# Fitting an antibody to a DUF2187 protein

One tyrosine, on a strand of the DUF2187 domain-containing protein from Loigolactobacillus, meets three loops of our starting antibody Fv at once. Around it, the target offers a glutamine-bearing loop, a helix with a glutamate, and strands mixing greasy and basic side chains.

Target: MAQSNHTAPEENEQSRRFTAGDQVQITKEQGIPDCIGTITKKYVNSALVKLEAGGKITPKIMEEINGRYVVSYRHLQKVQSEPENA

Starting antibody: VH: EVQLVESGGGLVQPGGSLRLSCVASGLTLSSNPTSWVRQAPGKGLEWVSAITGYGDSTYYSDSVKGRFTISRDSSMNTLYLQMDSLRVEDTAVYFCARPRQAPSDDDDDDDLGKMYWGQGTLVTVSS VL: QSVVTQPPSVSAAPGQKVTISCSGGSFDDGDVMVSWYQQLPGTAPKLLIYDVNQRPSGIPDRFSGSKSGTSATLDITGLQTGDEADYYCGTYNLSKHVLVFGGGTKLTVL

Computed backbone of the complex, before any changes:
Amino acid sequence: MAQSNHTAPEENEQSRRFTAGDQVQITKEQGIPDCIGTITKKYVNSALVKLEAGGKITPKIMEEINGRYVVSYRHLQKVQSEPENA
Amino acid sequence: EVQLVESGGGLVQPGGSLRLSCVASGLTLSSNPTSWVRQAPGKGLEWVSAITGYGDSTYYSDSVKGRFTISRDSSMNTLYLQMDSLRVEDTAVYFCARPRQAPSDDDDDDDLGKMYWGQGTLVTVSS
Amino acid sequence: QSVVTQPPSVSAAPGQKVTISCSGGSFDDGDVMVSWYQQLPGTAPKLLIYDVNQRPSGIPDRFSGSKSGTSATLDITGLQTGDEADYYCGTYNLSKHVLVFGGGTKLTVL
């Protein structure tokens, strides 16, 4: 089993906005169309997001990326989040 | 198996044009940024141009800006570089190169950022 | 900065160790993925190290990589004459989609 070097990052202000398991809206990510997904892993300035199929996320796109894509926090917003520490 | 295969190189006079192709198999170009990189004889690797995933954003080094055009045909899984107004200084082997932005395995992300290269195609610009 | 710098050449005797640096960026950023390539004359670059310190199958453990601060490094121990080549670092930023290469380092084994 290959060892991963993508260890859990130090938190910063952008990273603290999100937690693994959050449902997020992706916008303005140049690698994929606007879509919704769920964060599965966090990096320093980005997160690995499992995408929801549908809309512009076609079965072809899902197949090409194995359902997951790395997205900058700047392109993420929580979906229908409760007002918490805004 | 992942393969990137460049073609379209050849001998051309200064001021001429060539179009390079890079055909991918075993990976997709449409969801990942892809670059052209060149190496002049006896010189190092020089980034030339890049195109991002599904966005149409294109980027060029100053040395080729205005003369070269990168494009992609996702239906053919092919990257192109249109080279116009060629100069002797453009003589090089041209490679396509592609990092991985989406992990290949559901449980493993150790191949993120892994770079795949083609074998290159030679462009010679000589009068 | 988006530019990374390598020394143009390094040399050492067989059996010795060399270190090749790739500097000028923020390499503590966990979004920056570093790769190292070996290029023998007349061939395409061959992947030696990806994801900072991962070796593909067939690459001996004499080749190792690391990153810290403003630099990434490739260490080659137990130098062999067959290690004479050009060595390049390449960096990819996952969040920005930015790919940057160093200018290469010529290794001479004396």
């Amino acid at each position: 089993m290959a060892q991963s070097n993508h260890t859990a990052p130090e938190e910063n202000e952008q990273s603290r906005r999100f937690t693994a398991g959050d449902q997020v809206q992706i916008t303005k990510e140049q690698g994929i169309p606007d879509c919704i997904g769920t964060i599965t892993k966090k990096y320093v300035n980005s997160a690995l997001v499992k995408l929801e199929a549908g809309g512009k996320i076609t079965p072809k796109i899902m197949e090409e990326i194995n359902g997951r894509y790395v997205v900058s926090y700047r392109h993420l917003q929580k979906v229908q989040s409760e007002p918490e520490n805004a | 198996e992942v393969q990137l295969v460049e073609s379209g190189g050849g001998l051309v006079q200064p001021g001429g044009s060539l179009r390079l192709s890079c055909v991918a198999s075993g990976l997709t170009l449409s969801s990942n940024p892809t670059s052209w990189v060149r190496q002049a004889p006896g010189k190092g690797l020089e980034w030339v141009s890049a195109i991002t995933g599904y966005g149409d954003s294109t980027y060029y080094s100053d040395s080729v800006k205005g003369r070269f055009t990168i494009s992609r045909d996702s239906s053919m899984n092919t990257l192109y570089l249109q080279m116009d107004s060629l100069r002797v200084e453009d003589t090089a082997v041209y490679f396509c190169a592609r990092p991985r932005q989406a992990p290949s395995d559901d449980d493993d992300d150790d191949d993120l950022g892994k770079m795949y290269w083609g074998q290159g195609t030679l462009v010679t610009v000589s009068s | 900065q988006s530019v990374v710098t390598q020394p143009p050449s390094v040399s050492a005797a067989p059996g010795q160790k060399v270190t090749i640096s790739c500097s000028g960026g923020s390499f503590d950023d966990g979004d920056v993925m570093v790769s190292w390539y070996q290029q023998l004359p007349g061939t395409a670059p061959k992947l030696l190290i990806y994801d900072v310190n991962q070796r593909p199958s067939g690459i001996p453990d004499r080749f190792s990589g690391s990153k810290s601060g403003t630099s990434a490094t490739l260490d080659i121990t137990g130098l062999q004459t067959g290690d004479e080549a050009d060595y390049y670092c390449g960096t990819y930023n996952l969040s920005k989609h930015v790919l940057v290469f160093g200018g290469g380092t010529k290794l001479t084994v004396l």

Every structure and every effect on binding described here is computed, with no experiment behind it. Numbering runs sequentially along each chain, rather than by an antibody scheme. Each candidate is compared with the baseline, the best design so far.

## 1. Heavy-chain Ser30→Lys

Heavy-chain Ser30, in CDR-H1, only grazes the target's helical Glu64. With lysine, the modelled interface is about the same, and the baseline stays. Despite its complementary charge, lysine also just brushes the glutamate and forms no salt bridge.

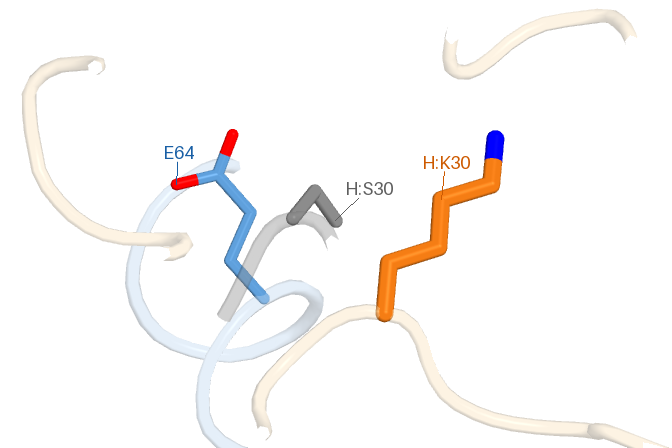
Heavy-chain Ser30→Lys beside target Glu64, with the old side chain gray, the new one orange and the target blue. In every panel, a dashed line is a polar contact in that particular model; the text follows the consensus of the predictions, so the two can differ.

## 2. Heavy-chain Gly55→Arg + light-chain Lys96→Leu + light-chain His97→Lys

In CDR-H2, Gly55 shares a backbone hydrogen bond with target Gln30. In CDR-L3, Lys96 has no lasting partner and His97 rests against target Tyr69, the central tyrosine.

This candidate outperforms in silico and becomes the baseline. In a shifted pose, Arg55 keeps the backbone bond, lies against target Lys28 and Gln30, bonds to the Glu29 backbone and pairs with Asp34. Light-chain Lys97 forms a salt bridge with target Glu29, while Leu96 skims target Arg74. Matching the target loop's two acids may help, but no single swap can take the credit.

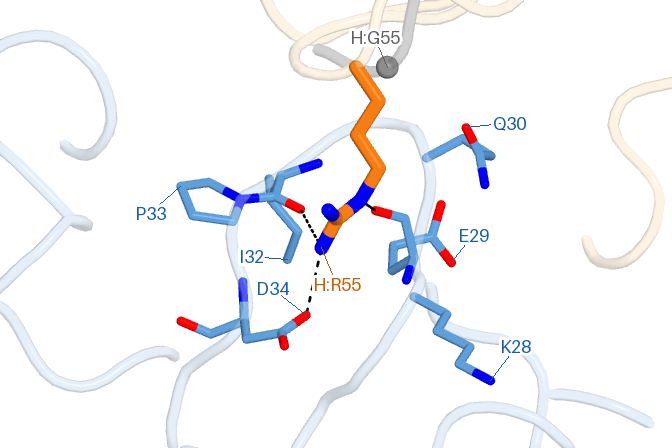
Heavy-chain Gly55→Arg with target Lys28, Glu29, Gln30 and Asp34.

## 3. Heavy-chain Asp106→Gly

Asp106, in CDR-H3, holds target Arg68 through a salt bridge and a backbone hydrogen bond. Glycine performs about equally in silico and is not kept. The backbone bond survives, and new contacts elsewhere, including heavy-chain Pro103 against Arg68, may offset the missing bridge.

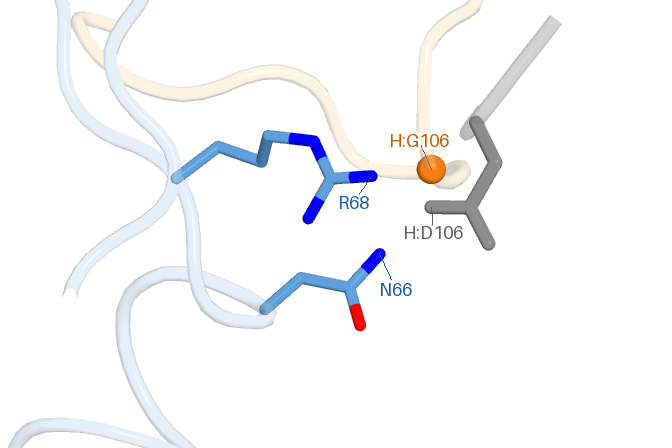
Heavy-chain Asp106→Gly near target Asn66 and Arg68.

## 4. Heavy-chain Arg55→Ser

Arg55 reaches across target Lys28, Glu29, Gln30 and Asp34. Shortening it to serine leaves the modelled interface level, so arginine stays. Serine loses the salt bridge but still touches and hydrogen-bonds to Gln30, suggesting that the charge is dispensable.

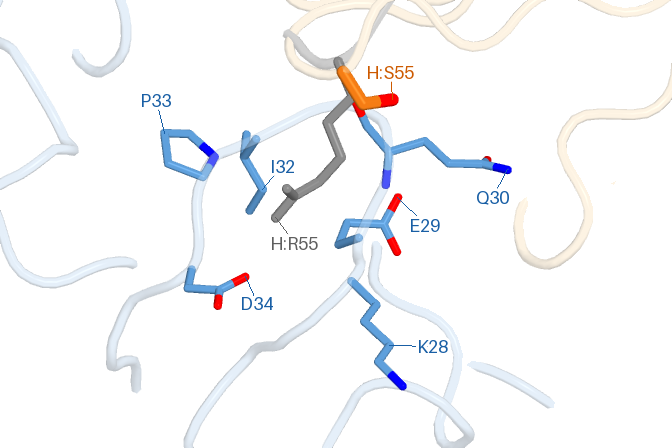
Heavy-chain Arg55→Ser with target Lys28, Glu29, Gln30 and Asp34.

## 5. Heavy-chain Asp106→Asn

This swap keeps the shape of Asp106 but removes the charge that pairs with target Arg68. The result is a computational tie, and the baseline stands. Asparagine retains the backbone bond to Arg68 and adds a hydrogen bond to target Asn66, perhaps an even trade.

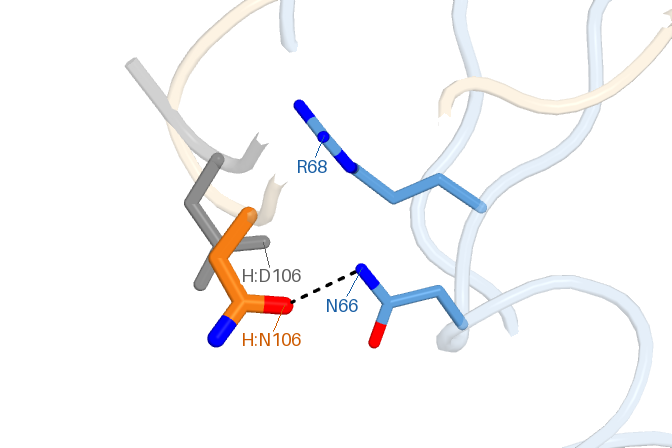
Heavy-chain Asp106→Asn near target Asn66 and Arg68.

## 6. Light-chain Asp29→Gln

Asp29, in CDR-L1, hydrogen-bonds to target Asn45. The modelled interface holds steady with glutamine, which is not adopted. It only brushes target Val44 and Asn45, so the original bond seems to contribute little.

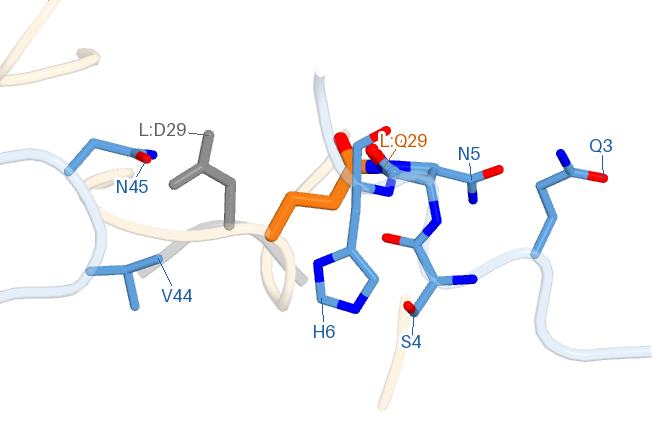
Light-chain Asp29→Gln with target Gln3 through His6, Val44 and Asn45.

## 7. Heavy-chain Asn32→Asp + heavy-chain Arg55→Ile + light-chain Asp31→Ser

Heavy-chain Asn32, in CDR-H1, has no stable contact, while Arg55 engages the target's Gln30 loop. Light-chain Asp31, in CDR-L1, hydrogen-bonds to target Val44, Asn45 and Ser46.

The candidate underperforms in silico and is dropped. It cannot be placed reliably on the target, so its contacts are unknown. Disturbing two polar networks at once is a possible cause, but the blame cannot be divided.

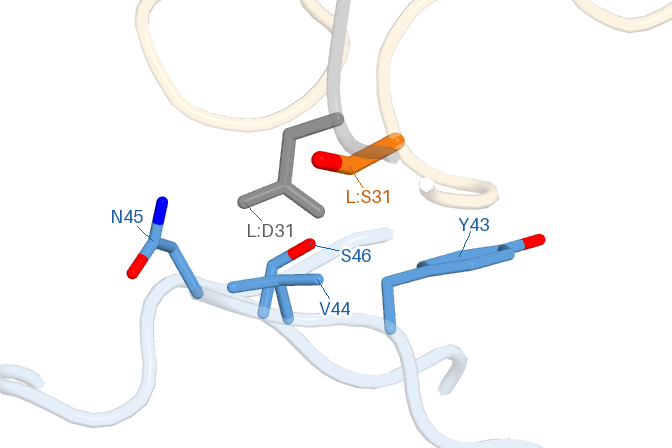
Light-chain Asp31→Ser with target Tyr43, Val44, Asn45 and Ser46.

## 8. Heavy-chain Thr28→Arg + Asp106→Trp + Asp109→Tyr

Thr28, in CDR-H1, leans on target Glu64. In CDR-H3, Asp106 pairs with target Arg68, and Asp109 pairs with target Lys41 while bonding to Tyr43 and His6.

The modelled interface deteriorates, so the baseline stays. The pose moves, and Arg28 gains a salt bridge to Glu64 but sits near the target's like-charged Lys60. Trp106 hardly reaches Arg68, and Tyr109 has no steady partner. Since position 106 has already tolerated losing its charge, the lost Asp109 contacts are a reasonable suspect, though bulk or repulsion could also matter.

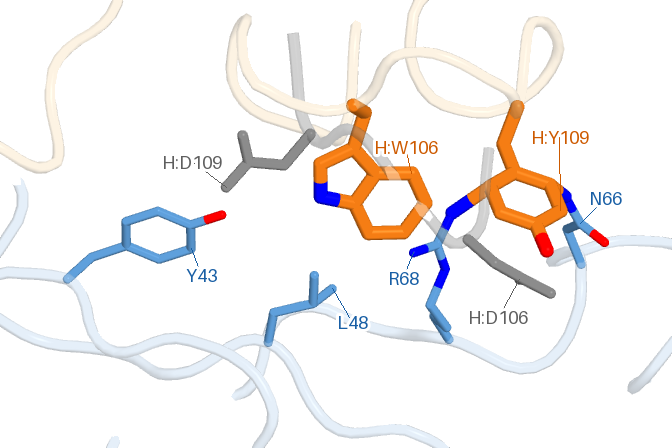
Heavy-chain Asp109→Tyr + Asp106→Trp with target Tyr43, Leu48, Asn66 and Arg68.

## 9. Light-chain Asp51→Thr

Asp51, in CDR-L2, hydrogen-bonds to Asn5 and His6 near the target's N-terminus. With threonine the modelled interface improves, and the swap is carried forward.

Thr51 itself makes no persistent contact. Elsewhere, the backbones of heavy-chain Ser30 and Ser31 gain bonds to target Glu64. Releasing the target's tail may let the antibody settle better on the main site, although the evidence is indirect.

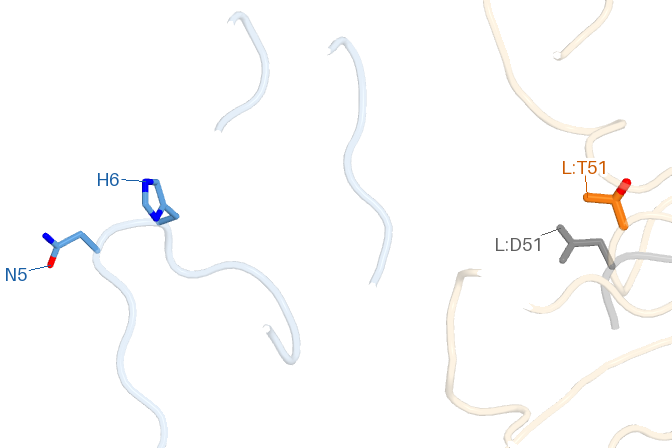
Light-chain Asp51→Thr with target Asn5 and His6.

## 10. Heavy-chain Tyr54→Glu

Tyr54, in CDR-H2, covers target Gly31, Ile32 and Pro33 and makes backbone bonds with Gln30 and Gly31. Glutamate comes out about even in silico, and tyrosine stays. Of those contacts only Pro33 remains, but new bonds elsewhere, such as light-chain Lys97 to the target's Gln30 backbone, may compensate.

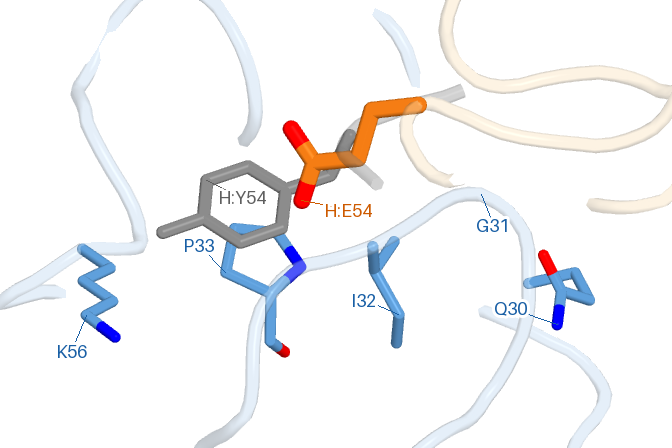
Heavy-chain Tyr54→Glu with target Gln30 through Pro33.

## 11. Heavy-chain Ser31→Ala

Ser31, in CDR-H1, bonds to target Glu64 through its hydroxyl, and to Glu64 and Tyr69 through its backbone. Alanine outperforms it in silico and joins the baseline.

Both backbone bonds persist, and heavy-chain framework Ser74 gains one to target Lys60. Burying a hydroxyl means stripping away its water, and this one may not have repaid that cost.

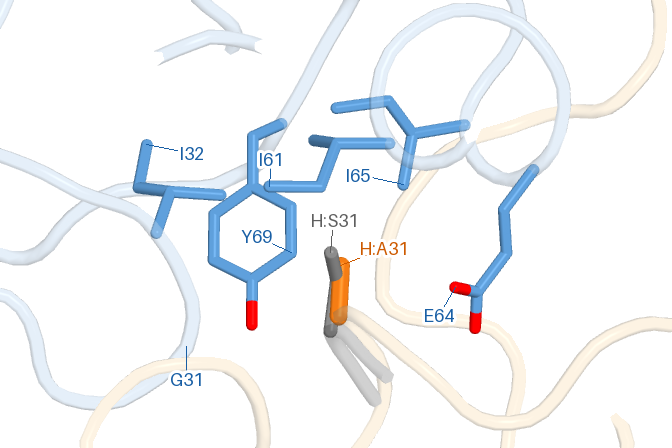
Heavy-chain Ser31→Ala among target Ile61, Glu64, Ile65 and Tyr69.

## 12. Heavy-chain Gln101→Glu

Gln101, in CDR-H3, lies against target Tyr69 and bonds to the Val70 backbone through both its main chain and side chain. The modelled interface deteriorates with glutamate, which is discarded.

Glu101 still touches Tyr69 but loses both bonds. A likely reason is that glutamine's amide can donate a hydrogen bond to a backbone carbonyl, whereas a carboxylate cannot.

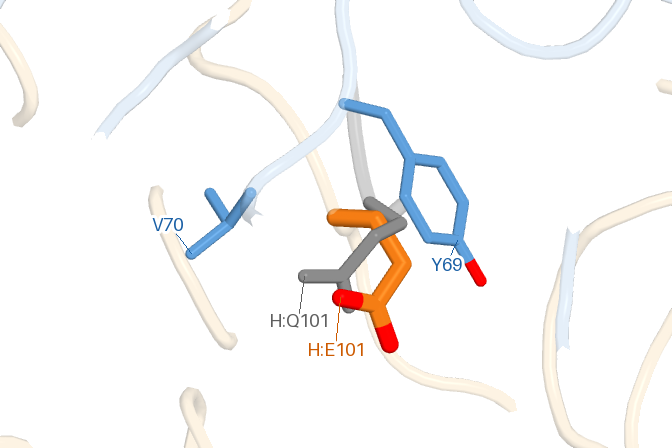
Heavy-chain Gln101→Glu with target Tyr69 and Val70.

## 13. Heavy-chain Arg55→Gly

Arg55 still spans target Lys28, Glu29, Gln30 and Asp34. Restoring the original glycine underperforms in silico, so arginine remains. Gly55 has no lasting hold on the target. As serine was tolerated earlier, what probably matters is a side chain that rests on Gln30 and steadies the antibody loop.

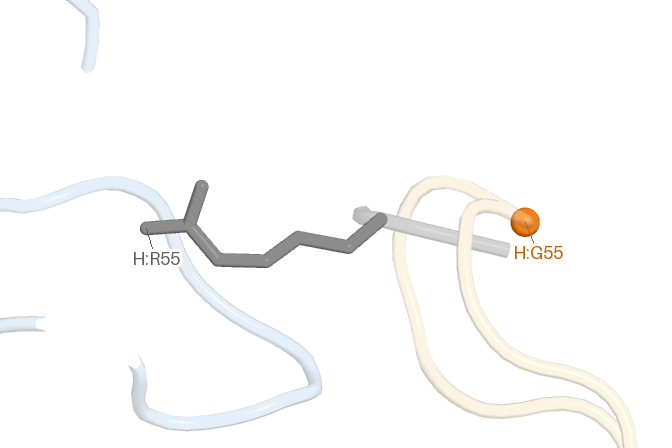
Heavy-chain Arg55→Gly, with no target residue near enough to draw.

## 14. Heavy-chain Ser104→Leu

Ser104, in CDR-H3, bonds to target Asn66 through its backbone. Leucine underperforms in silico and is set aside. That bond is intact, so the contacts do not explain the result.

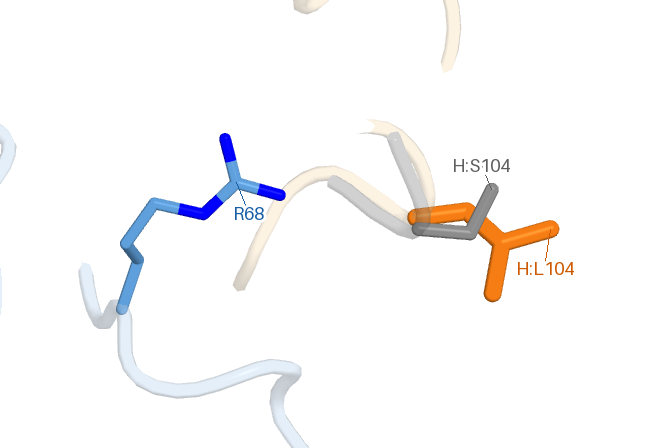
Heavy-chain Ser104→Leu near target Arg68.

## 15. Heavy-chain Tyr54→Phe

This swap removes the hydroxyl from the ring covering target Gly31, Ile32 and Pro33. The modelled interface is essentially unchanged, and tyrosine is retained. Phenylalanine preserves the packing and the backbone bond to Gly31, so the hydroxyl appears unnecessary.

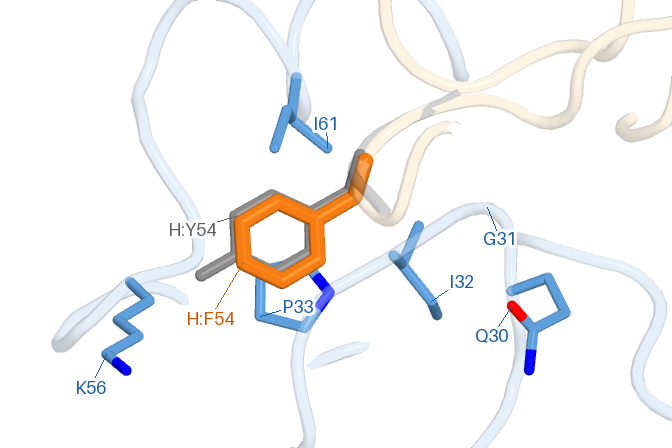
Heavy-chain Tyr54→Phe with target Gly31, Ile32 and Pro33.

## 16. Heavy-chain Gly53→His

Gly53, in CDR-H2, makes glancing contact with target Gln30 and Gly31. With histidine the modelled interface deteriorates, leaving the baseline in place. His53 finds no steady partner, and neighbouring Tyr54 loses its backbone bond to target Gly31. The turn may need glycine's small size or flexibility.

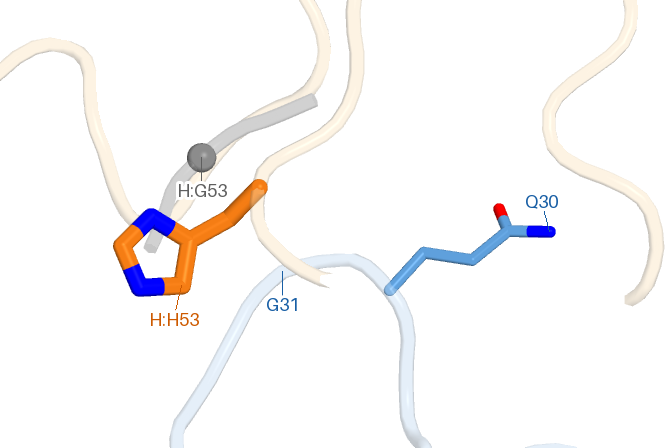
Heavy-chain Gly53→His with target Gln30 and Gly31.

## 17. Heavy-chain Asp106→Gly

In the current baseline, Asp106 hydrogen-bonds to target Asn66 and pairs with Arg68. Glycine outperforms it in silico and is kept.

Gly106 bonds to Arg68 through its backbone, while heavy-chain Asp107 gains contacts with target Thr40 and Lys41 and holds a salt bridge to Arg68. Added flexibility may let this neighbour settle in. The same swap was neutral in candidate 3, so its value seems to depend on the swaps adopted since.

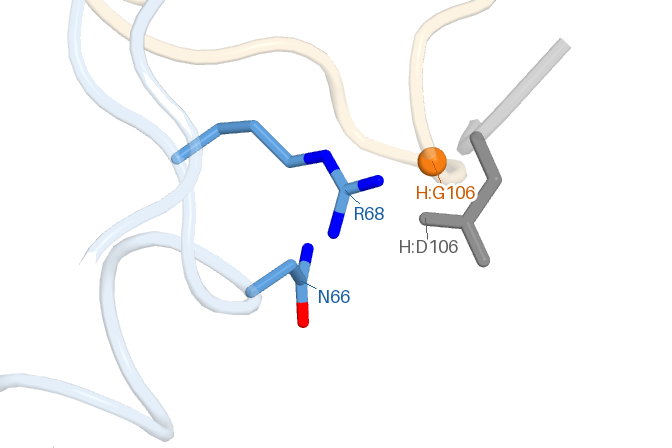
Heavy-chain Asp106→Gly beside target Asn66 and Arg68.

## What this target wants

Candidate 17 is the overall best, with a confidently modelled interface, and it far outperforms the start in silico. It carries heavy-chain Ser31→Ala + Gly55→Arg + Asp106→Gly and light-chain Asp51→Thr + Lys96→Leu + His97→Lys.

Final antibody: VH: EVQLVESGGGLVQPGGSLRLSCVASGLTLSANPTSWVRQAPGKGLEWVSAITGYRDSTYYSDSVKGRFTISRDSSMNTLYLQMDSLRVEDTAVYFCARPRQAPSDGDDDDDLGKMYWGQGTLVTVSS VL: QSVVTQPPSVSAAPGQKVTISCSGGSFDDGDVMVSWYQQLPGTAPKLLIYTVNQRPSGIPDRFSGSKSGTSATLDITGLQTGDEADYYCGTYNLSLKVLVFGGGTKLTVL

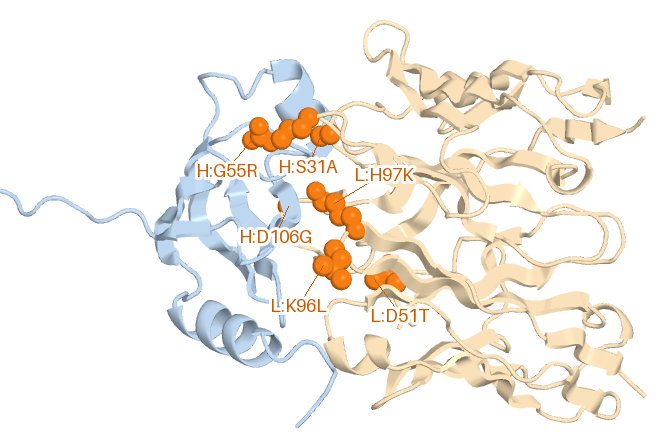
The final complex, with the target pale blue, the antibody pale orange and the changed side chains as orange spheres.

Along the target's strands, the predictions favor a hydrogen-bond donor at heavy-chain 101 for the Val70 backbone and, in the final context, glycine at heavy-chain 106. Heavy-chain Asp107 and Asp109 meet target Arg68 and Lys41, while nonpolar heavy-chain Ala102, Pro103 and Leu112 cover target Ile65, Leu48, Tyr43 and Val70. Light-chain Asp31 holds target Val44 through Ser46, and light-chain Lys97 pairs with target Glu29. None of these charged or nonpolar contacts was tested alone.

At the target's Gln30 loop, the predictions favor glycine at heavy-chain 53 and arginine or serine at 55, with more latitude at 54. They also prefer alanine at heavy-chain 31, facing the helix, and threonine over aspartate at light-chain 51.

The heavy-chain swaps to avoid, by the same predictions, are glutamate at 101, glycine at 55, histidine at 53 and leucine at 104. Replacing several well-connected polar residues together also fares poorly in the models.